Acidic side chains and exposed hydrophobic groups lie close together at this site on a bacterial polymerase beta nucleotidyltransferase domain-containing protein. A binder has to cover the greasy parts while giving any charge it buries a partner, and the site spreads that problem over helix, strand and loop. The binder here is an antibody Fv, numbered sequentially along VH and along VL. Every structure is computed, and every verdict on binding is drawn from those predicted interfaces, with nothing measured.

Target sequence: MPFGLPPKIIDAIQAYFKQYPEVECVKVYGSRAMGTEKPGSDIDLAIFSNQDKTILVGKILGELEELSTPYLFDVTDYAKIEHPPLKDHIDRVGKIIYKKK

Starting Fv: VH: DVQLQESGPSLVKPSQTLSLTCSVTGDSVSSGRWSWIRKFPGNRLEYMGFVLDEGQTGYNPSLKSRISITRDTSKNQYYLDLNSVTTEDTATYYCANGHLKYWGQGTLVTVSA VL: DIVLTQSPATLSVTPGNSVSLSCRASQSVSYKLHWYQQKSHESPRLLIKYVSILESGIPSRFSGSGSGTDFTLSINSVETEDFGMYFCQQRRNGQFTFGGGTKLEIK

The two are predicted to dock like this:
């Protein structure tokens, strides 16, 4: 299973982000990208957007929570990362879960 | 809407196992995350752990050797077992959904000789 | 482990006045910071999720702000039903911890 997630969960995440045209792609990072995840591990998502739109991380987190999944999400706006180790981690291990057509 | 209700003994002797049941209506325990939380005298809240789809669990490290959370999907219930209790385990115990939006009413369990 | 420190421990206020409650995290919790109210003999009630999103049915006099490690719950024009305990809670990495609470009481 990609990211240690059932296909229906991956499909739900992709369908969710499809409604946001400003989102160019979304990458999984952290343990689920590295294959070291545990059942309760967060789904860590980095959002890559076009430059003209503010990504409302709190809104996305609240809406992802409503997908009726057992998983907890962490969402980061990649363009706004000011923490070099996190940015480097995402650059090294990040894997695409959603890409705008 | 989702409703949760705790049940079980209100008094447990030291060294025994504390066993509680959470009965859920308005959602299925076969999917989602289902949690136990306790509130000590003095108003400190402690997250104890959860059970997920397929029965996977995650426990607070401070309780890891003593705690078990299980479920019975046919009864739409999930359970807390806490082994080897002491008076320090006296608390109000709550069940709650995985996002801690819906909580049971809580049940006080006193551990006393 | 992530420790949440709430201050003050007790806040006395006259109804009609506004207050702010502080929650500090020992390390960043991103936006995974939530606020609960608990009145005597009741279960905790979710007020605010993800720092600033008001839960359905919660009065607009409640608001949340902050990011990273420093978070604030604000109550504009406190009403008598607002007295009780307030807890912050974080969910980073599936590790749920609660702050020690702030008791809001009538002055």
């Amino acid at each position: 299973m990609p990211f240690g997630l059932p296909p229906k969960i991956i499909d739900a995440i992709q369908a969710y982000f499809k409604q946001y045209p400003e989102v160019e792609c979304v990458k999984v990072y952290g343990s689920r990208a590295m294959g070291t995840e545990k059942p309760g591990s967060d789904i860590d998502l980095a959002i890559f957007s076009n430059q003209d739109k503010t990504i409302l991380v709190g809104k996305i987190l609240g809406e992802l929570e409503e997908l009726s999944t057992p998983y907890l999400f962490d969402v980061t706006d990649y363009a706004k990362i000011e923490h070099p180790p996190l940015k480097d981690h995402i650059d090294r291990v990040g894997k695409i879960i959603y890409k705008k057509k | 809407d989702v409703q949760l209700q705790e049940s079980g003994p209100s008094l447990v002797k030291p060294s025994q196992t504390l066993s509680l049941t959470c009965s859920v209506t308005g959602d299925s325990v076969s999917s989602g995350r289902w949690s136990w939380i306790r509130k000590f005298p003095g108003n400190r809240l402690e997250y104890m752990g959860f059970v997920l789809d397929e029965g996977q669990t995650g426990y607070n490290p401070s309780l890891k050797s003593r705690i078990s959370i299980t479920r019975d999907t046919s009864k739409n219930q999930y359970y807390l077992d806490l082994n080897s209790v002491t008076t320090e385990d006296t608390a109000t115990y709550y069940c709650a959904n995985g996002h801690l939006k819906y909580w049971g009413q809580g049940t006080l369990v006193t551990v006393s000789a | 482990d992530i420790v949440l420190t709430q201050s003050p421990a007790t806040l006395s206020v006259t109804p009609g006045n506004s207050v702010s409650l502080s929650c500090r995290a020992s390390q960043s919790v991103s936006y995974k910071l939530h606020w609960y109210q608990q009145k005597s003999h009741e279960s905790p009630r979710l007020l605010i999720k993800y720092v600033s999103i008001l839960e359905s049915g919660i009065p607009s006099r409640f608001s949340g702000s902050g990011s990273g490690t420093d978070f604030t719950l604000s109550i504009n024009s406190v009403e008598t039903e607002d007295f009780g305990m307030y807890f912050c809670q974080q969910r980073r990495n599936g590790q749920f911890t609660f702050g020690g609470g702030t008791k809001l009481e009538i002055k």

In the starting model, VH covers the target's loops at Pro39, Gly40 and Pro70 and reaches its Leu72. VL lies against the helix carrying Val57, Leu61 and Glu65, and forms salt bridges with the target's Asp42, Glu65, Glu66 and Asp74. Each design is made from the current lead, initially this Fv, and compared with it.

With VL Lys32 to Gln and VL Lys49 to Phe, predicted binding comes out weaker than for the current lead. Lys32, in CDR-L1, forms a salt bridge with the target's Asp42, hydrogen bonds to the Phe73 backbone and rests against Phe73 and Asp74. Lys49, in the framework, pairs with the target's Glu66. Neither replacement can form a salt bridge, which may explain the setback, but the variant has no reliable pose and the swaps cannot be judged separately.

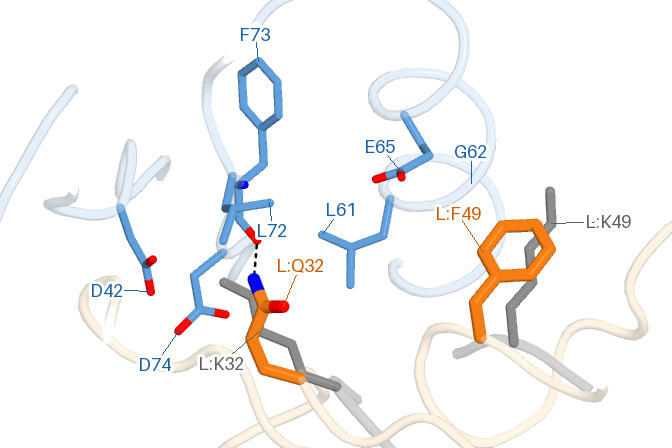
VL Lys32 to Gln and VL Lys49 to Phe near the target's Asp42, Glu65, Phe73 and Asp74, with old side chains gray, new ones orange and target residues blue. Throughout, dashed lines are the polar contacts of just the one model drawn; the description keeps to bonds found in a majority of the models.

Next to the current lead, the variant with VH Leu52 to Arg and VH His99 to Gly is predicted to bind the target far worse. Leu52, in CDR-H2, sits against the target's Pro39, and His99, in CDR-H3, against Glu65. Arginine brings a charge to a nonpolar contact, while glycine removes a side chain and loosens the loop. Either could be costly, and the model settles on no trustworthy arrangement.

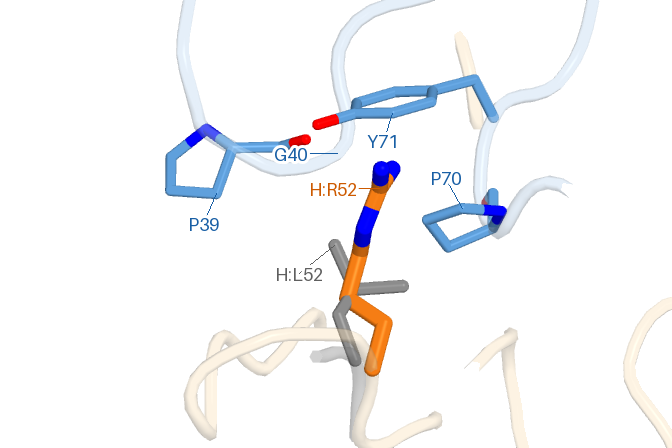
VH Leu52 to Arg, with the variant laid onto the earlier design's pose, near the target's Pro39, Gly40, Pro70 and Tyr71.

It seems from the prediction that VL Ser30 to Asp, when placed in the current lead, is strongly unfavorable to binding. This CDR-L1 serine only grazes the target's Asp74 and Val75. The variant cannot be placed with confidence, but repulsion between the new carboxylate and Asp74 is a likely cause. Even a light contact can restrict which charges fit.

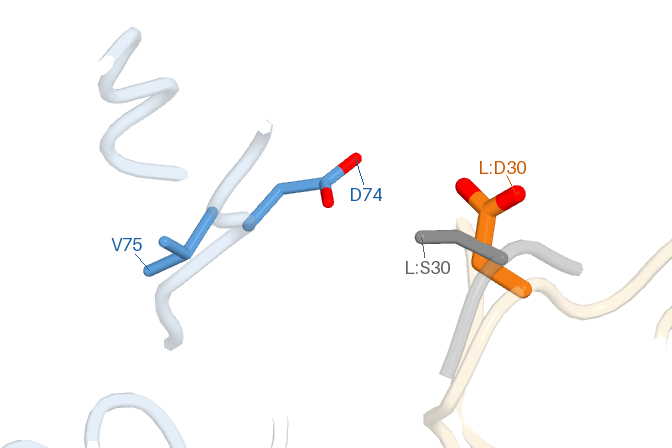
VL Ser30 to Asp beside the target's Asp74 and Val75.

The VH Gly32 to Lys variant, set against the current lead, is a stronger binder of the target in the model. Gly32, in CDR-H1, just brushes the target's Pro70, and the lysine extends that faint contact to Ser68 and Thr69. Meanwhile VL Gly94 loses its backbone hydrogen bond to the target's Asp42. These contacts do not readily explain the gain. The design becomes the current lead, carrying VH Lys32 forward.

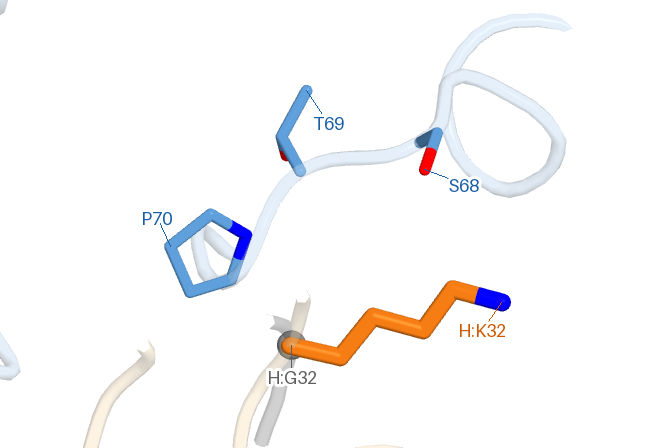
VH Gly32 to Lys beside the target's Ser68, Thr69 and Pro70.

For VH Thr57 to Ile with VL Tyr31 to Phe, the computed result is a large regression from the current lead. Thr57, in CDR-H2, is at the fringe of the target's Pro39, and Tyr31, in CDR-L1, now makes only glancing contact with Leu61. Both swaps give up a hydroxyl for a more hydrophobic side chain. No dependable pose emerges, and such light contacts leave the size of the loss unexplained.

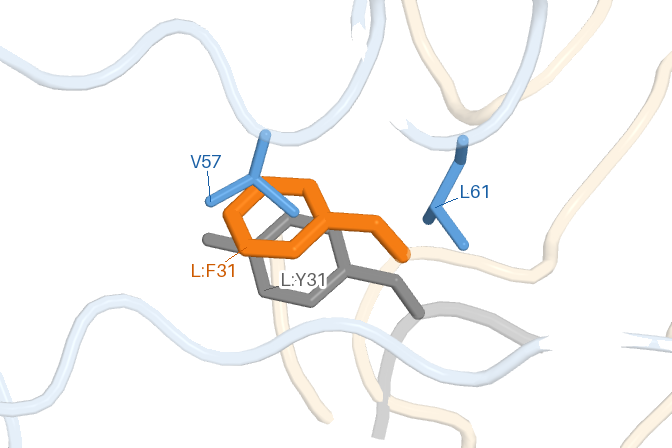
VL Tyr31 to Phe near the target's Val57 and Leu61.

With VL Tyr31 to Lys and VL Asn93 to Gly, modelled binding comes out much weaker than for the current lead. The first swap replaces a ring with a charged chain near the target's hydrophobic Leu61. The second affects a CDR-L3 residue whose backbone hydrogen bonds to the target's Asp42. Glycine could still make that bond, but its flexibility might unsettle the loop. The pose is uncertain, and either swap could be responsible.

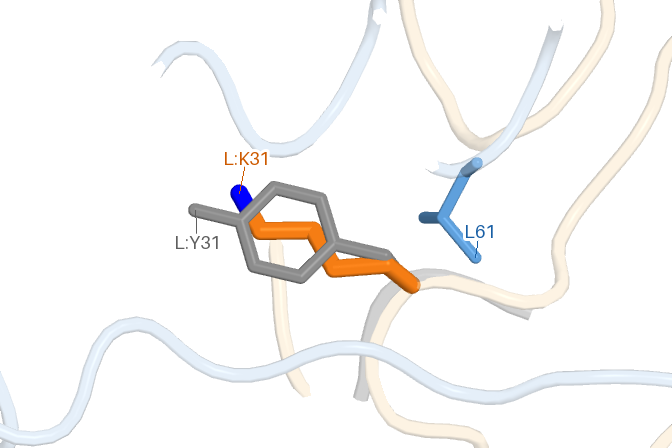
VL Tyr31 to Lys near the target's Leu61.

Next to the current lead, the variant with VH Arg33 to Met and VL Lys32 to Leu is expected to bind the target better. Arg33, in CDR-H1, lies against the target's Pro70 and Leu72 and hydrogen bonds to the Pro70 backbone, whereas methionine keeps only the Leu72 contact. On VL, Leu32 gives up the lysine's salt bridge to Asp42 and nestles against the target's Leu61 and Asp74.

Nearby, VL Arg91 takes up a salt bridge with Asp42 and a hydrogen bond to the target's Phe73 backbone, while VL Tyr50 gains a hydrogen bond to Glu65. This comparison alone cannot apportion the credit, and both swaps pass into the new current lead.

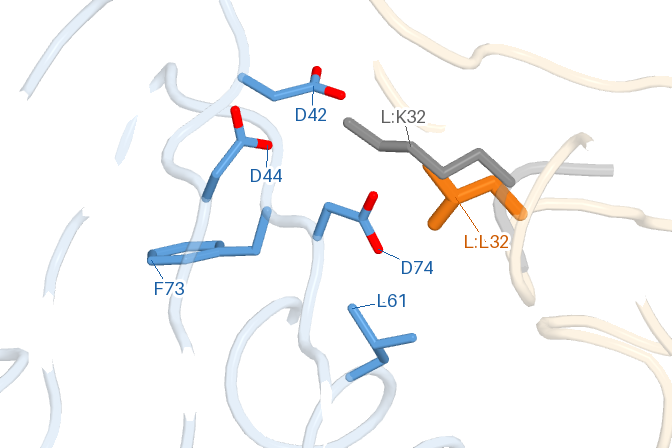
VL Lys32 to Leu among the target's Asp42, Asp44, Leu61, Phe73 and Asp74.

It seems that VH Met33 to Arg, when placed in the current lead, is highly favorable to predicted binding. Where methionine only touches the target's Leu72, the restored arginine covers Pro70 too and hydrogen bonds to the backbones of Gly40 and Pro70. Its long chain and guanidinium tip appear to suit a spot with both nonpolar surface and exposed carbonyls. VL Gly94 regains its bond to the target's Asp42, although VL Arg91 loses its salt bridge there.

This design becomes the current lead. It differs from the lead before the paired swap only by VL Leu32, so the leucine accounts for that earlier gain, and the methionine was holding it back. An improved pair can conceal a harmful swap.

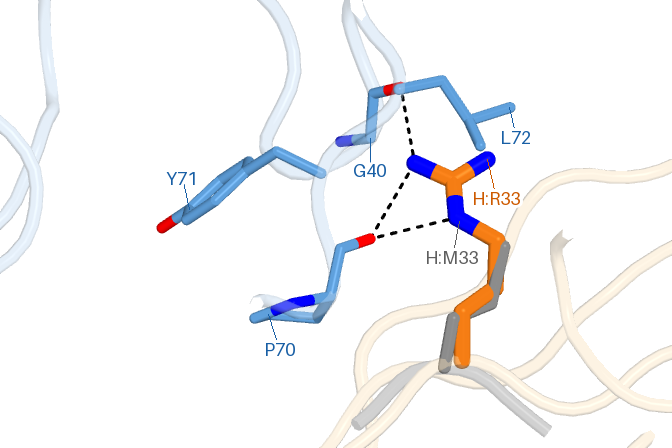
VH Met33 to Arg beside the target's Gly40, Pro70, Tyr71 and Leu72.

The VH Leu52 to Pro variant, set against the current lead, is predicted to be a far weaker binder of the target. Leucine rests on the target's Pro39, but proline makes no lasting contact. Packing is also lost between VH Phe50 and Gly40, VH Asp53 and Pro70, and VH His99 and Leu72. Proline's short reach and constrained backbone probably disturb how VH sits on the target.

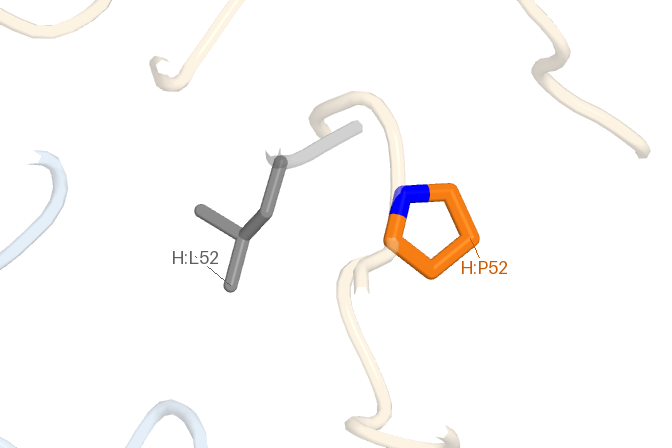
VH Leu52 to Pro, with the old binder laid onto the new pose and no target residue close enough to be drawn.

For VH Lys101 to Gly with VL Leu32 to Asn, the prediction is a steep regression from the current lead. Position 101, in CDR-H3, has no consistent target contact with either residue. Asn32 loses the leucine's hold on the target's Leu61 and merely skims Asp42, Phe73 and Asp74. VL Arg91 trades its Phe73 hydrogen bond for a salt bridge to Glu65, VL Ser30 loses a hydrogen bond to Asp74, and VH Asp53 leaves Pro70. Lost hydrophobic packing is a plausible cause, though the glycine may also act through loop shape.

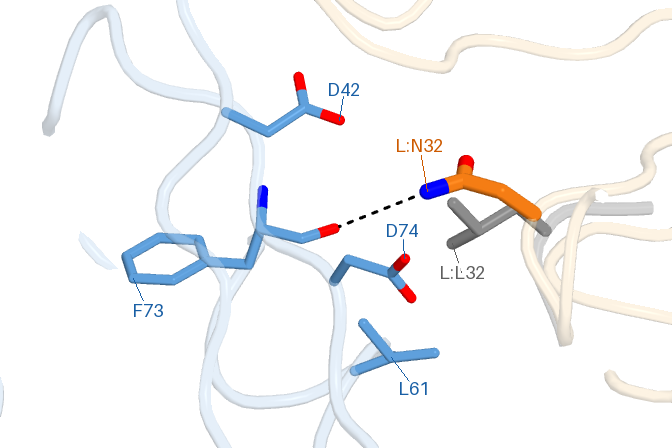
VL Leu32 to Asn near the target's Asp42, Leu61, Phe73 and Asp74.

With VL Leu32 to Trp, computed binding comes out far weaker than for the current lead. Tryptophan keeps the contacts with the target's Leu61 and Asp74, adds Phe73 and Val75, and hydrogen bonds to the Phe73 backbone. VL Lys49 gains a salt bridge to Glu66, while VL Ser30 loses its bond to Asp74. The contacts alone do not account for so large a drop. Perhaps the bulky ring fits only by shifting its neighbors.

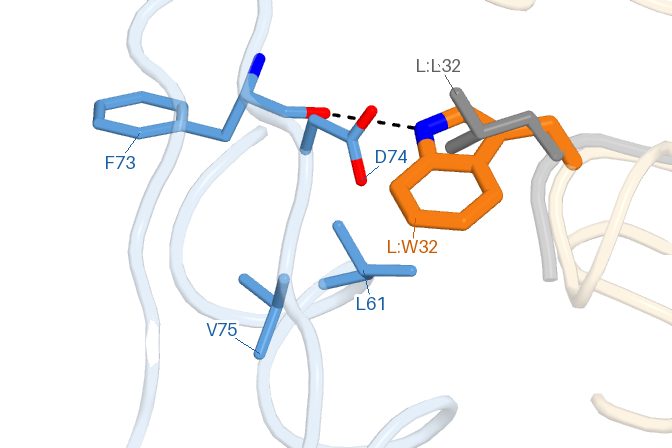
VL Leu32 to Trp against the target's Leu61, Phe73, Asp74 and Val75.

Next to the current lead, the VL Arg92 to Asn variant is predicted to bind the target worse. This CDR-L3 arginine forms a salt bridge with the target's Asp74, which the shorter, neutral asparagine scarcely reaches. The backbone bond from VL Gly94 to Asp42 disappears as well. The position appears to need length and positive charge.

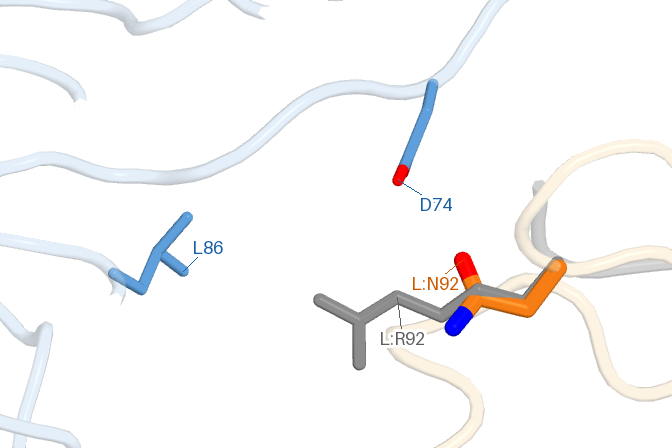
VL Arg92 to Asn near the target's Asp74 and Leu86.

It seems from the model that VL Leu32 to Glu, when placed in the current lead, is very unfavorable to binding. The leucine's packing on the target's Leu61 and Asp74 gives way to a carboxylate close to Asp74, where like charges presumably repel. VL Ser30 again loses its bond to Asp74, and a new salt bridge from VL Lys49 to Glu66 does not compensate.

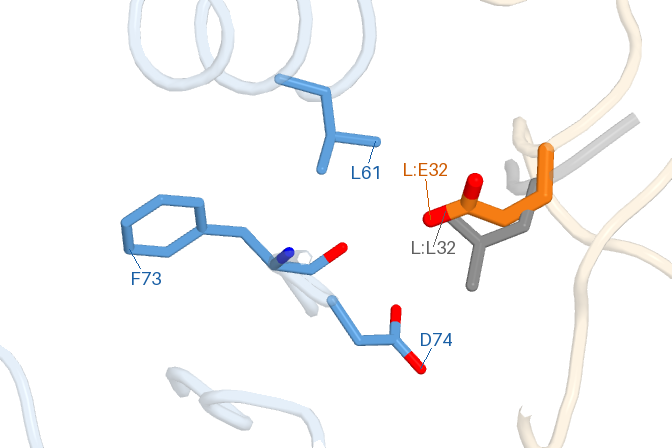
VL Leu32 to Glu near the target's Leu61, Phe73 and Asp74.

The VH Ser31 to Arg variant, set against the current lead, is a roughly equivalent binder of the target by prediction. The CDR-H1 serine hardly meets the target's Pro70, and the arginine finds no stable partner. A charge with nothing to pair with seems to add little, and the swap is not kept.

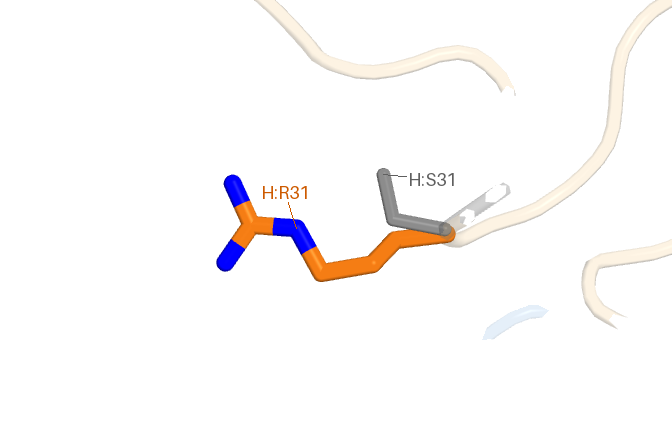
VH Ser31 to Arg, with no target residue close enough to be drawn.

For VH Leu52 to Asp with VL Leu32 to Lys, the modelled result is a major regression from the current lead. Charged residues replace the leucines that cover the target's Pro39 and Leu61, and no convincing pose remains. Returning to VL Lys32 undoes a demonstrated predicted gain, but earlier leads docked with that lysine, so VH Asp52 probably contributes too.

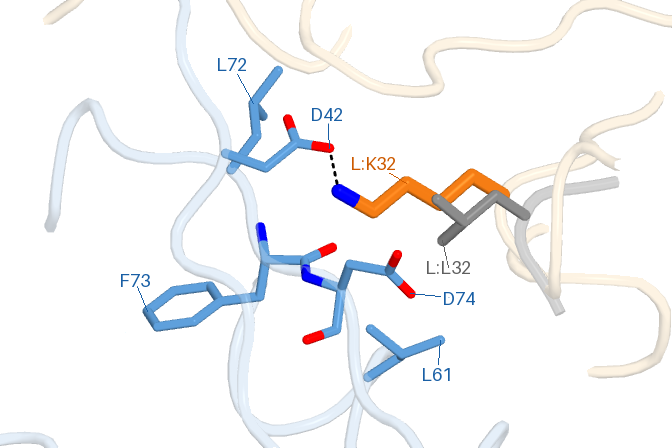
VL Leu32 to Lys near the target's Asp42, Leu61, Leu72, Phe73 and Asp74.

The best design overall carries VH Gly32 to Lys and VL Lys32 to Leu, with VH Arg33 as it began. Its predicted binding is far better than that of the starting Fv, and its interface is modelled with confidence.

Final Fv: VH: DVQLQESGPSLVKPSQTLSLTCSVTGDSVSSKRWSWIRKFPGNRLEYMGFVLDEGQTGYNPSLKSRISITRDTSKNQYYLDLNSVTTEDTATYYCANGHLKYWGQGTLVTVSA VL: DIVLTQSPATLSVTPGNSVSLSCRASQSVSYLLHWYQQKSHESPRLLIKYVSILESGIPSRFSGSGSGTDFTLSINSVETEDFGMYFCQQRRNGQFTFGGGTKLEIK

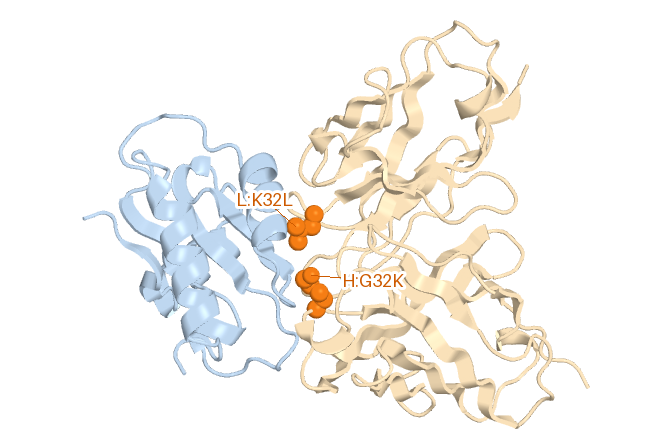
The whole final complex, with the target pale blue, the binder pale orange and the side chains that differ from the start as orange spheres.

Against this target, the predictions favor a medium-sized aliphatic side chain at VL 32 to cover the target's Leu61, with charge pairing left to neighbors such as VL Arg92 at Asp74. They favor arginine at VH 33, spanning the target's Pro70 and Leu72 while bonding to the Gly40 and Pro70 backbones. Leucine at VH 52 suits the target's Pro39, and lysine is preferred to glycine at VH 32, beside Ser68. The final model also uses VL Tyr50 and Lys49 at the target's Glu65, VL Arg91 at the Phe73 backbone and VL Gly94 at Asp42, though none was tested alone.

The predictions argue against acidic residues at VL 30 or 32 near the target's Asp74, tryptophan at VL 32 and proline at VH 52. Polar replacements for either leucine, and changes to VL Tyr31, also look risky, although much of that evidence comes from paired swaps.